The target was the glutaredoxin domain of human thioredoxin reductase 3.

Target sequence: RRHLVGLIERSRVVIFSKSYCPHSTRVKELFSSLGVECNVLELDQVDDGARVQEVLSEITNQKTVPNIFVNKVHVGGCDQTFQAYQSGLLQKLLQEDLAYD

Starting nanobody, numbered sequentially along the chain: EVQLVESGGGLVQPGGSLTLSCAASGFISSRNPMAWYRQAPGKKRELVAGIVLRRITFYMDSVKGRFTISRDNAKNSVYLQMNSLRAEDTAVYYCATDELELSVANLFDRENALWGQGTLVTVSS

Predicted complex (target, then binder):
């Protein structure tokens, strides 16, 4: 949906999560420890949350939450985000300007 | 359909150097991530290095400072320059990519990446 893609493109970090998910909490804590503000959409708290998750699956082939984007780049879920952090990739993605592509 | 072919493996002495190449058939652009993995005998495959977009590179700690990943989009190829090789670098090296643009999730999920047949690197005196 156009609104979903617009959010991903405008946001430095977007986390699609559910309020009860402990994996989502771990990812939110990682970004907080880095001093990075995130746009968080709690899919269990919005009327069209199931449709949003379905569209995300079509875009990314990922059906699960948390589902994380950094500067338009789909990073994945909790495990992939921590692996990106440990390798230094996450930090480089956070520094990149959307216009450089 | 994208197919990946690795080359450049061989026998090399410790401290030596080797360049691996990976040629992709089919369309791959800078928006498709590419990576190198390796699998030593009896061990799990592990990510070694990756390149995202034209030149955003990252490396696992075990190879930082010794290995360099690069890509040549005109030749549809990615390379791994390996320097200061050690016995523990002995492994089959695999090139990997994902047809999903602007996504790096599958580079960390070894089971969902597209990859080639591998090329053997042996570091032995």
């Amino acid at each position: 949906r156009r609104h979903l893609v617009g959010l991903i493109e405008r946001s430095r970090v977007v986390i699609f999560s559910k309020s009860y998910c402990p994996h989502s909490t771990r990812v939110k804590e990682l970004f907080s420890s880095l001093g990075v503000e995130c746009n968080v959409l709690e899919l269990d708290q919005v009327d069209d949350g199931a449709r949003v998750q379905e569209v995300l699956s079509e875009i990314t082939n990922q059906k699960t939450v948390p589902n994380i984007f950094v500067n338009k780049v789909h990073v994945g879920g909790c495990d992939q985000t921590f692996q990106a952090y440990q390798s230094g990739l996450l930090q480089k993605l956070l520094q990149e300007d959307l216009a450089y592509d | 359909e994208v197919q990946l072919v690795e080359s450049g493996g061989g026998l090399v002495q410790p401290g030596g150097s080797l360049t691996l190449s990976c040629a992709a058939s089919g369309f791959i652009s800078s928006r498709n991530p590419m990576a190198w993995y390796r699998q030593a005998p009896g061990k799990k495959r592990e990510l070694v290095a990756g390149i995202v977009l034209r030149r955003i590179t990252f490396y696992m700690d075990s190879v930082k400072g010794r290995f360099t990943i690069s890509r040549d989009n005109a030749k549809n190829s990615v390379y791994l320059q390996m320097n200061s090789l050690r016995a523990e670098d002995t492994a089959v090296y695999y090139c990997a990519t994902d047809e999903l643009e602007l996504s790096v999730a599958n580079l960390f999920d070894r089971e969902n990446a597209l990859w080639g047949q591998g090329t053997l690197v042996t570091v032995s005196s």

Nothing was measured in the laboratory; all structures and effects on binding are computed predictions.

In round 1, for T57→E in the binder's CDR2, predicted binding was steady. Both threonine and glutamate hydrogen-bonded to target K92 through their backbone, which may explain why exchanging the side chain mattered little. The starting design remained the parent, the best design so far and the basis for the next round.

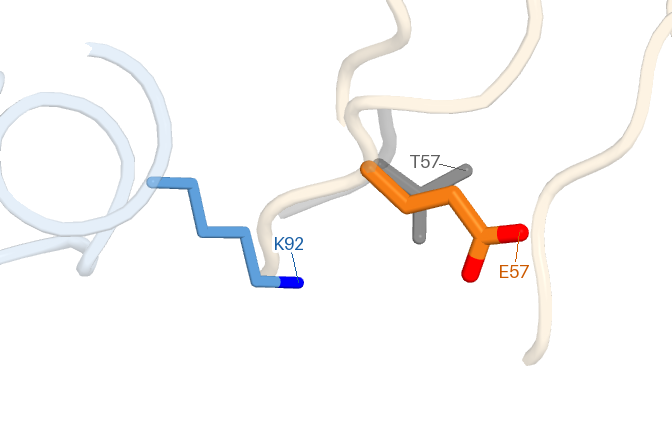
T57→E beside target K92, with the old side chain in gray, the new one in orange and target residues in blue. Each close-up shows one of several predicted models, with close polar atoms joined by dashes; only those that persist from model to model count as bonds in the text.

In round 2, the variant with L100→Y and S103→N in CDR3 probably bound worse, according to the prediction. Leucine had rested against target T60, while the larger tyrosine also reached I59 and N61. Asparagine kept serine's contacts with target H74 and added a hydrogen bond to the T60 backbone. Elsewhere, binder V52 and F58 lost contact with target L89 and S87, respectively, perhaps offsetting these gains. The pair was dropped.

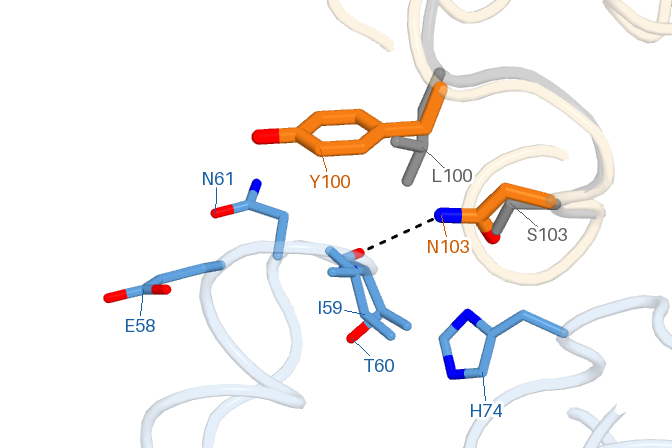
L100→Y and S103→N with target I59, T60, N61 and H74.

In round 3, the predicted effect of S103→N alone was stronger binding. Asparagine preserved the hydrogen bond to target H74 but gave up serine's packing there, and binder F108 lost contact with target Q80. These contacts do not explain the gain, although the result suggests that tyrosine was the liability in round 2. This variant became the parent.

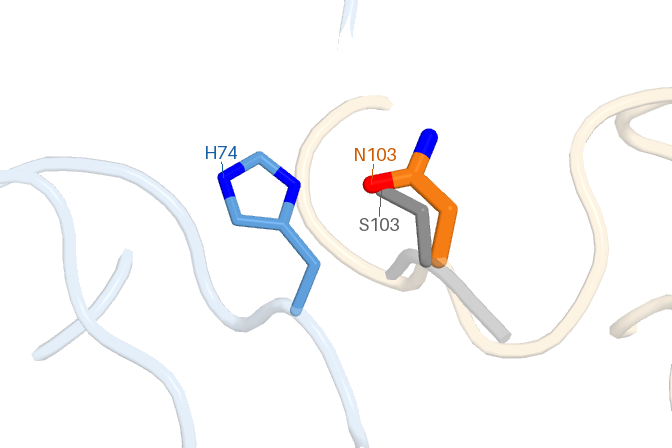
S103→N beside target H74.

Round 4 examined F58→V in CDR2. Predicted binding was essentially unaffected. Valine lay against target L89, as phenylalanine had, and also touched S87, so a small hydrophobic side chain seemed sufficient on this helical surface. The parent was retained.

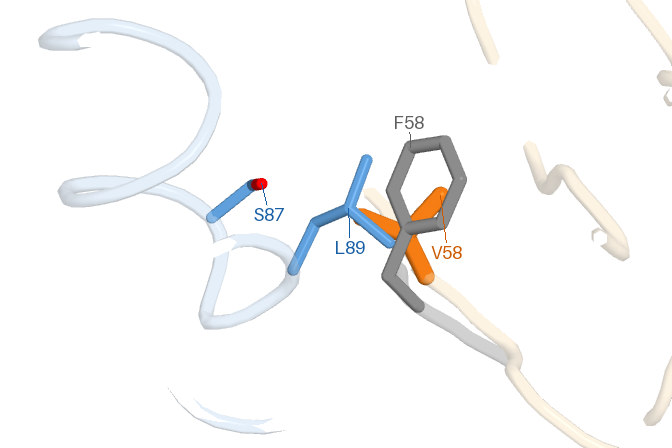
F58→V with target S87 and L89.

In round 5, for F58→V with A105→S in CDR3, computed binding was slightly lower. Valine again met target L89, and serine, like alanine, only grazed target H74, V75, G76 and Q80. Binder F108 lost its contact with target L89. Since valine alone had been neutral, the added hydroxyl may have carried a small cost, having no target partner to replace displaced water. Neither substitution was kept.

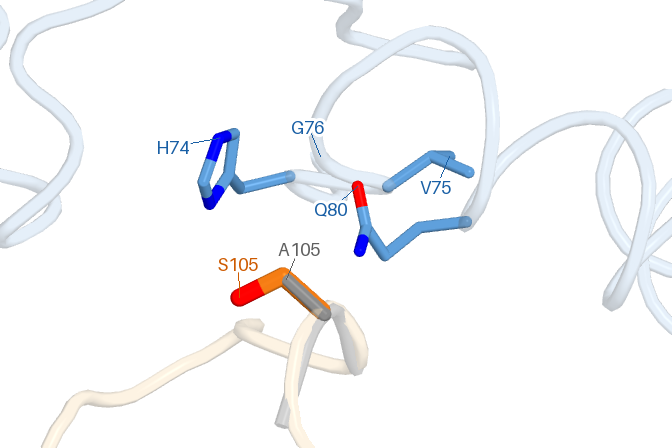
A105→S near target H74, V75, G76 and Q80.

In round 6, the variant with F58→Y and F108→S was predicted to bind far worse. In the parent, both phenylalanines touched target L89, and F108 in CDR3 also covered target Q83 and A84. The variant could not be placed reliably on the target and was discarded. Replacing a broad hydrophobic ring with a small polar group was a plausible cause, but the two substitutions were not separated.

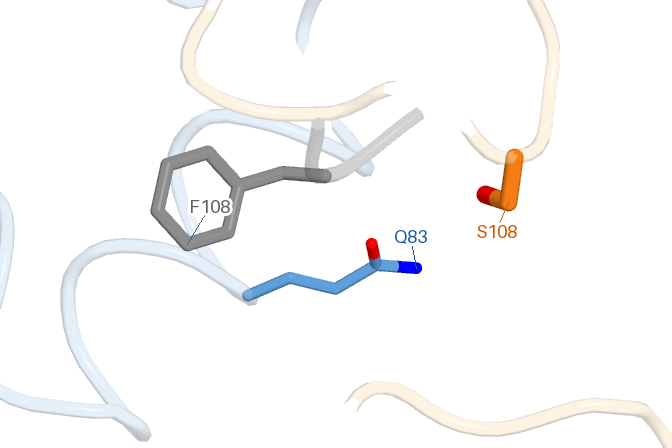
F108→S near target Q83, with the parent superimposed on the variant's pose.

In round 7, the expected effect of R54→S in CDR2 with N103→S was neither stronger nor weaker binding. Position 54 lost its contact with target D101, which formed a salt bridge with binder R31 instead. Serine at 103 kept the hydrogen bond to target H74 and restored the packing there. Gains and losses may have balanced, and the parent stayed.

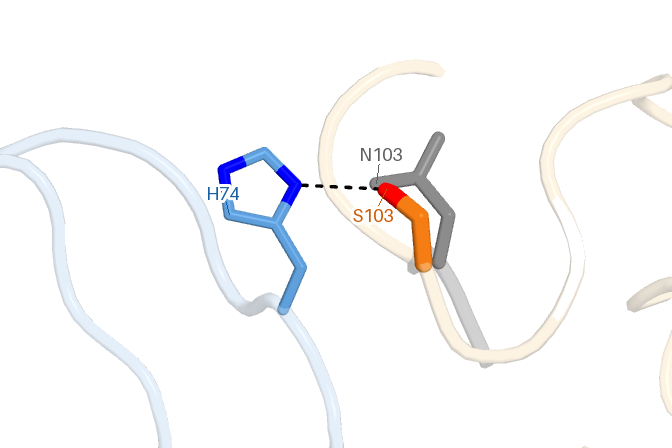
N103→S beside target H74.

Round 8 examined L53→I, T57→N and V104→D together. Predicted binding was greatly diminished, and no dependable arrangement of the complex emerged. In the parent, L53 touched target L98 and D101, and the T57 backbone bonded to target K92. Binder V104 sat against target V73 and L89 while pairing its backbone with that of H74. Burying a charge there would be costly, making aspartate the leading suspect, though an unproven one. All three were dropped.

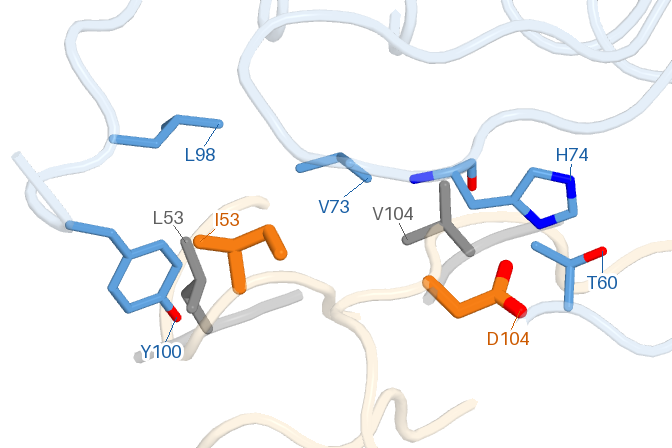
V104→D and L53→I near target T60, V73, H74, L98 and Y100, with the parent superimposed on the variant's pose.

In round 9, for R54→Y, modelled binding was lower. Tyrosine kept arginine's packing against target D101 and added a hydrogen bond. Losing a positive charge beside that acidic residue might have hurt, but serine had removed the same charge in round 7, alongside N103→S, without a net penalty. The cause remained unclear, and arginine was retained.

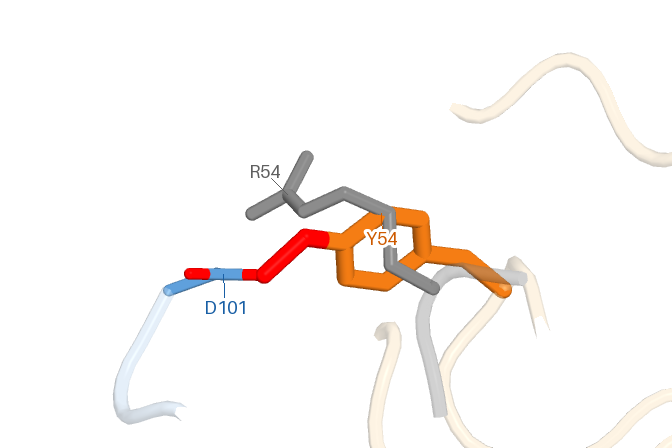
R54→Y beside target D101.

In round 10, the I56→R variant was predicted to bind far worse. This CDR2 isoleucine had rested against target K92 and L98. Arginine kept the K92 contact and formed a salt bridge with target D101 but left L98, while binder L100 separated from target T60. The new ion pair apparently could not replace the hydrophobic packing, and a positive charge beside lysine may have added repulsion. The parent was unchanged.

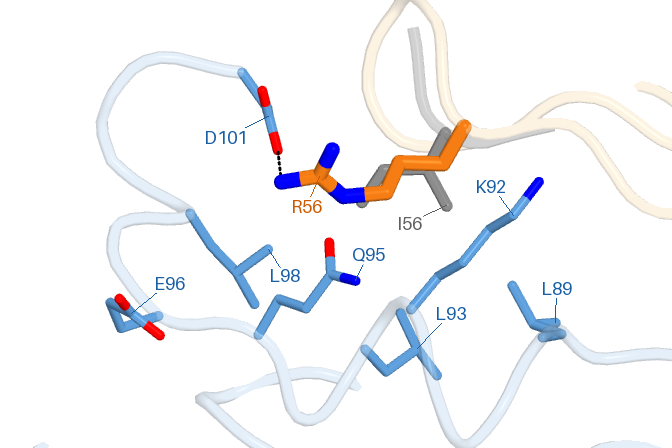
I56→R among target residues including K92, E96, L98 and D101.

In round 11, the computed effect of N103→S, N106→Y and R110→G, all in CDR3, was slightly stronger binding. Asparagine at 106 had made no lasting contact, whereas tyrosine lay against target N61 and hydrogen-bonded to the backbone of T60 and N61. Serine at 103 bonded to and packed against target H74, and position 110 had no stable partner before or after. Tyrosine's reach offered a plausible explanation, though its contribution was not isolated. All three passed into the new parent.

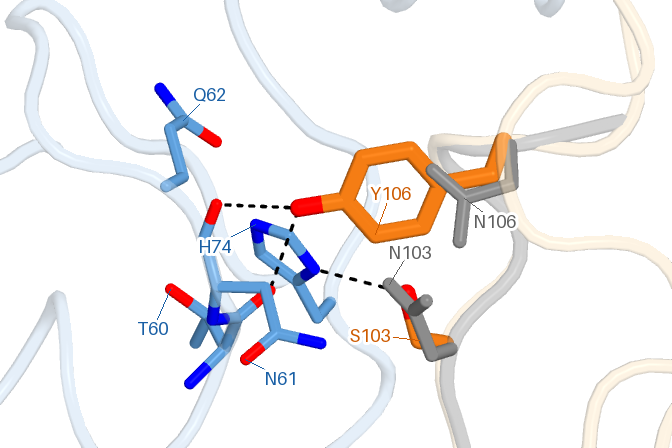
N106→Y and N103→S with target T60, N61, Q62 and H74.

Round 12 examined F58→V with A113→N in CDR3. Predicted binding was enhanced. Valine preserved the contact with target L89, neither residue at 113 engaged the target consistently, and binder A105 now settled against target H74. These small shifts did not clearly explain the gain. Valine had been neutral in an earlier parent, so the benefit could have come from asparagine, the altered background or their combination. Both substitutions were carried forward.

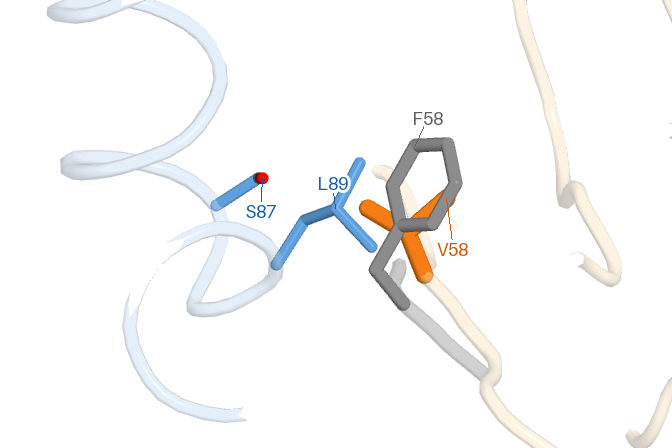
F58→V with target S87 and L89.

In round 13, for S103→L, predicted binding was much lower. Leucine touched target T60 and H74, but its hydrocarbon side chain could not make the hydrogen bond to H74 that serine and asparagine had both supplied. Binder V58, L100 and A105 also lost packing contacts. The site appeared to need a compact polar residue, and serine stayed.

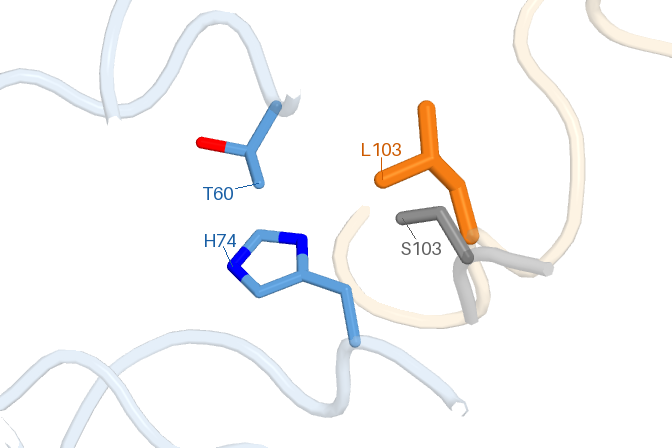
S103→L with target T60 and H74.

In round 14, the V104→I variant was expected to bind about as well as the parent. Isoleucine preserved the backbone pairing with target H74 and the packing against V73 and L89, and it extended to V75 and L93. This hydrophobic patch seemed to accept an extra carbon without rewarding it. Valine was retained.

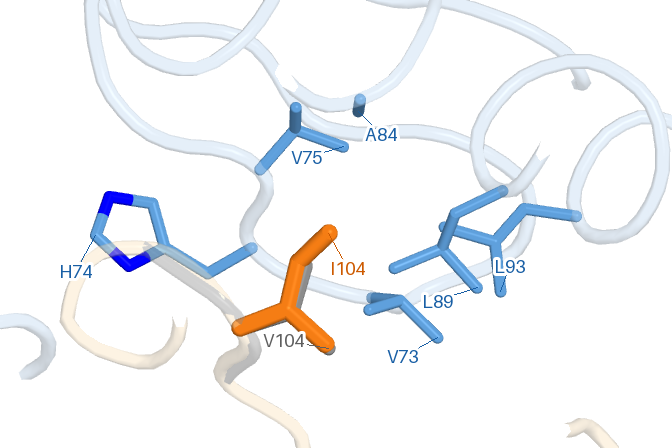
V104→I among target V73, H74, V75, A84, L89 and L93.

In round 15, the modelled effect of R54→K, I56→V and F108→R was weaker binding. Lysine kept arginine's contact with target A99, but the shorter valine only brushed target K92 and L98. At binder position 108, phenylalanine had spanned target Q83, A84, S87 and L89, whereas arginine held only Q83. Reduced hydrophobic packing at either 56 or 108 could account for the decline, and the set was dropped.

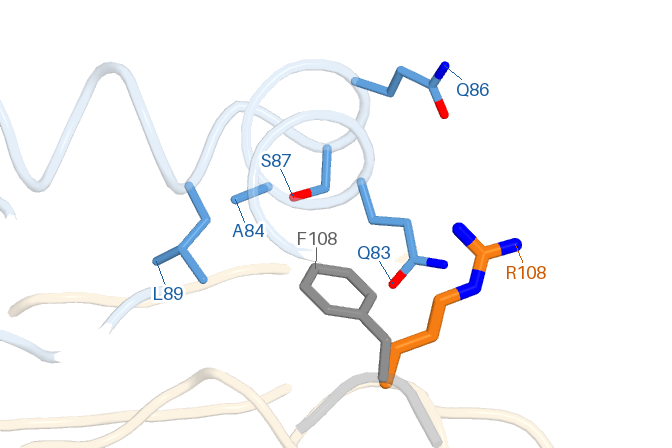
F108→R with target Q83, A84, Q86, S87 and L89.

Round 16 examined A105→H. Predicted binding was diminished. Histidine touched target H74 as alanine had, but its neighbours suffered: binder V104 lost target L89, and binder Y106 lost its hydrogen bonds to target T60 and N61. The bulkier ring may have displaced this stretch of CDR3. Alanine was kept.

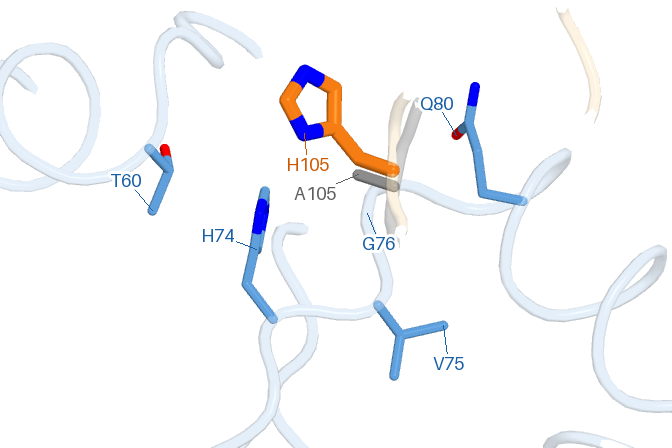
A105→H near target T60, H74, V75, G76 and Q80.

In round 17, the variant with R54→S and Y106→G was predicted to bind far worse. Serine gave up arginine's contact with target A99. Glycine lost tyrosine's packing against target N61 and its hydrogen bonds to the backbone of T60, N61 and Q62, and it may also have loosened CDR3. Because R54→S had been tolerated in round 7, albeit in another combination, the missing tyrosine was the likelier cause. Neither substitution was adopted.

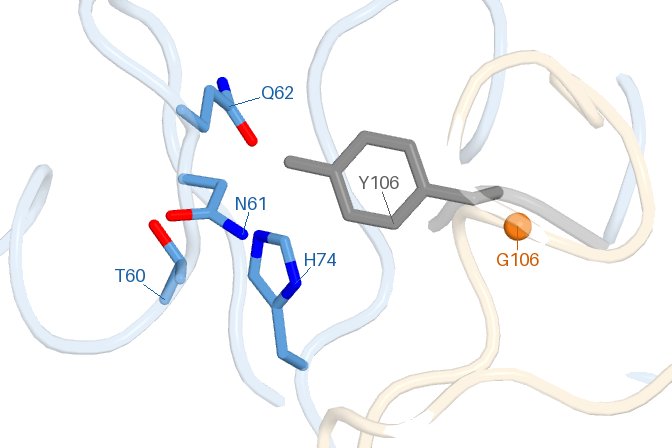
Y106→G with target T60, N61, Q62 and H74.

The best design was therefore the parent established in round 12. It differed from the start by F58→V, N106→Y, R110→G and A113→N, position 103 having returned to serine. It was predicted to bind far better than the starting nanobody, with a confidently modelled interface.

Final sequence: EVQLVESGGGLVQPGGSLTLSCAASGFISSRNPMAWYRQAPGKKRELVAGIVLRRITVYMDSVKGRFTISRDNAKNSVYLQMNSLRAEDTAVYYCATDELELSVAYLFDGENNLWGQGTLVTVSS

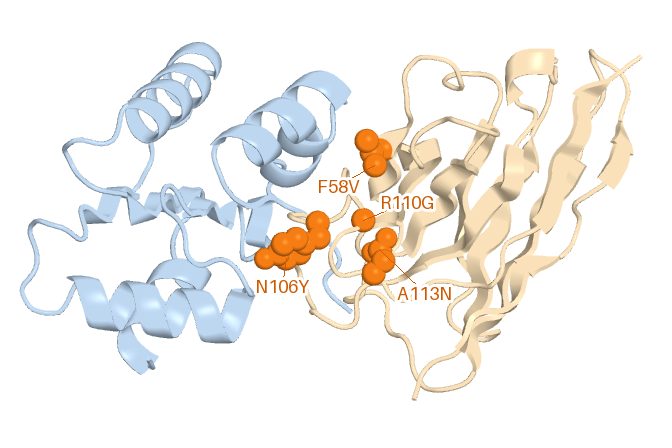
The final complex, with the target in pale blue, the binder in pale orange and side chains that differ from the start as orange spheres.

For this target, the predictions favor a binder whose CDR3 pairs with the strand at target H74 through the backbones of binder L102 and V104. Around that pairing, they favor a compact hydrogen-bonding residue at 103 (serine or asparagine), valine or isoleucine at 104 against target V73 and L89, and a small nonpolar alanine at 105. Tyrosine at 106 appears suited to the target backbone from T60 to Q62, and phenylalanine at 108 to the helical surface from target Q83 to L89, although both inferences rest on combined substitutions. In CDR2, they favor isoleucine at 56 against target K92 and L98, and a hydrophobic residue at 58, where valine suffices, against target L89.

The predictions argue against leucine at 103, bulk at 105 and tyrosine at 54. They also disfavor designs that put charge at 56, 104 or 108, or strip the ring from 106 or 108. A new salt bridge or hydrogen bond near the target's C-terminus did not reliably improve predicted binding, so preserving the hydrophobic packing and the hydrogen bonds of CDR3 appears the better priority.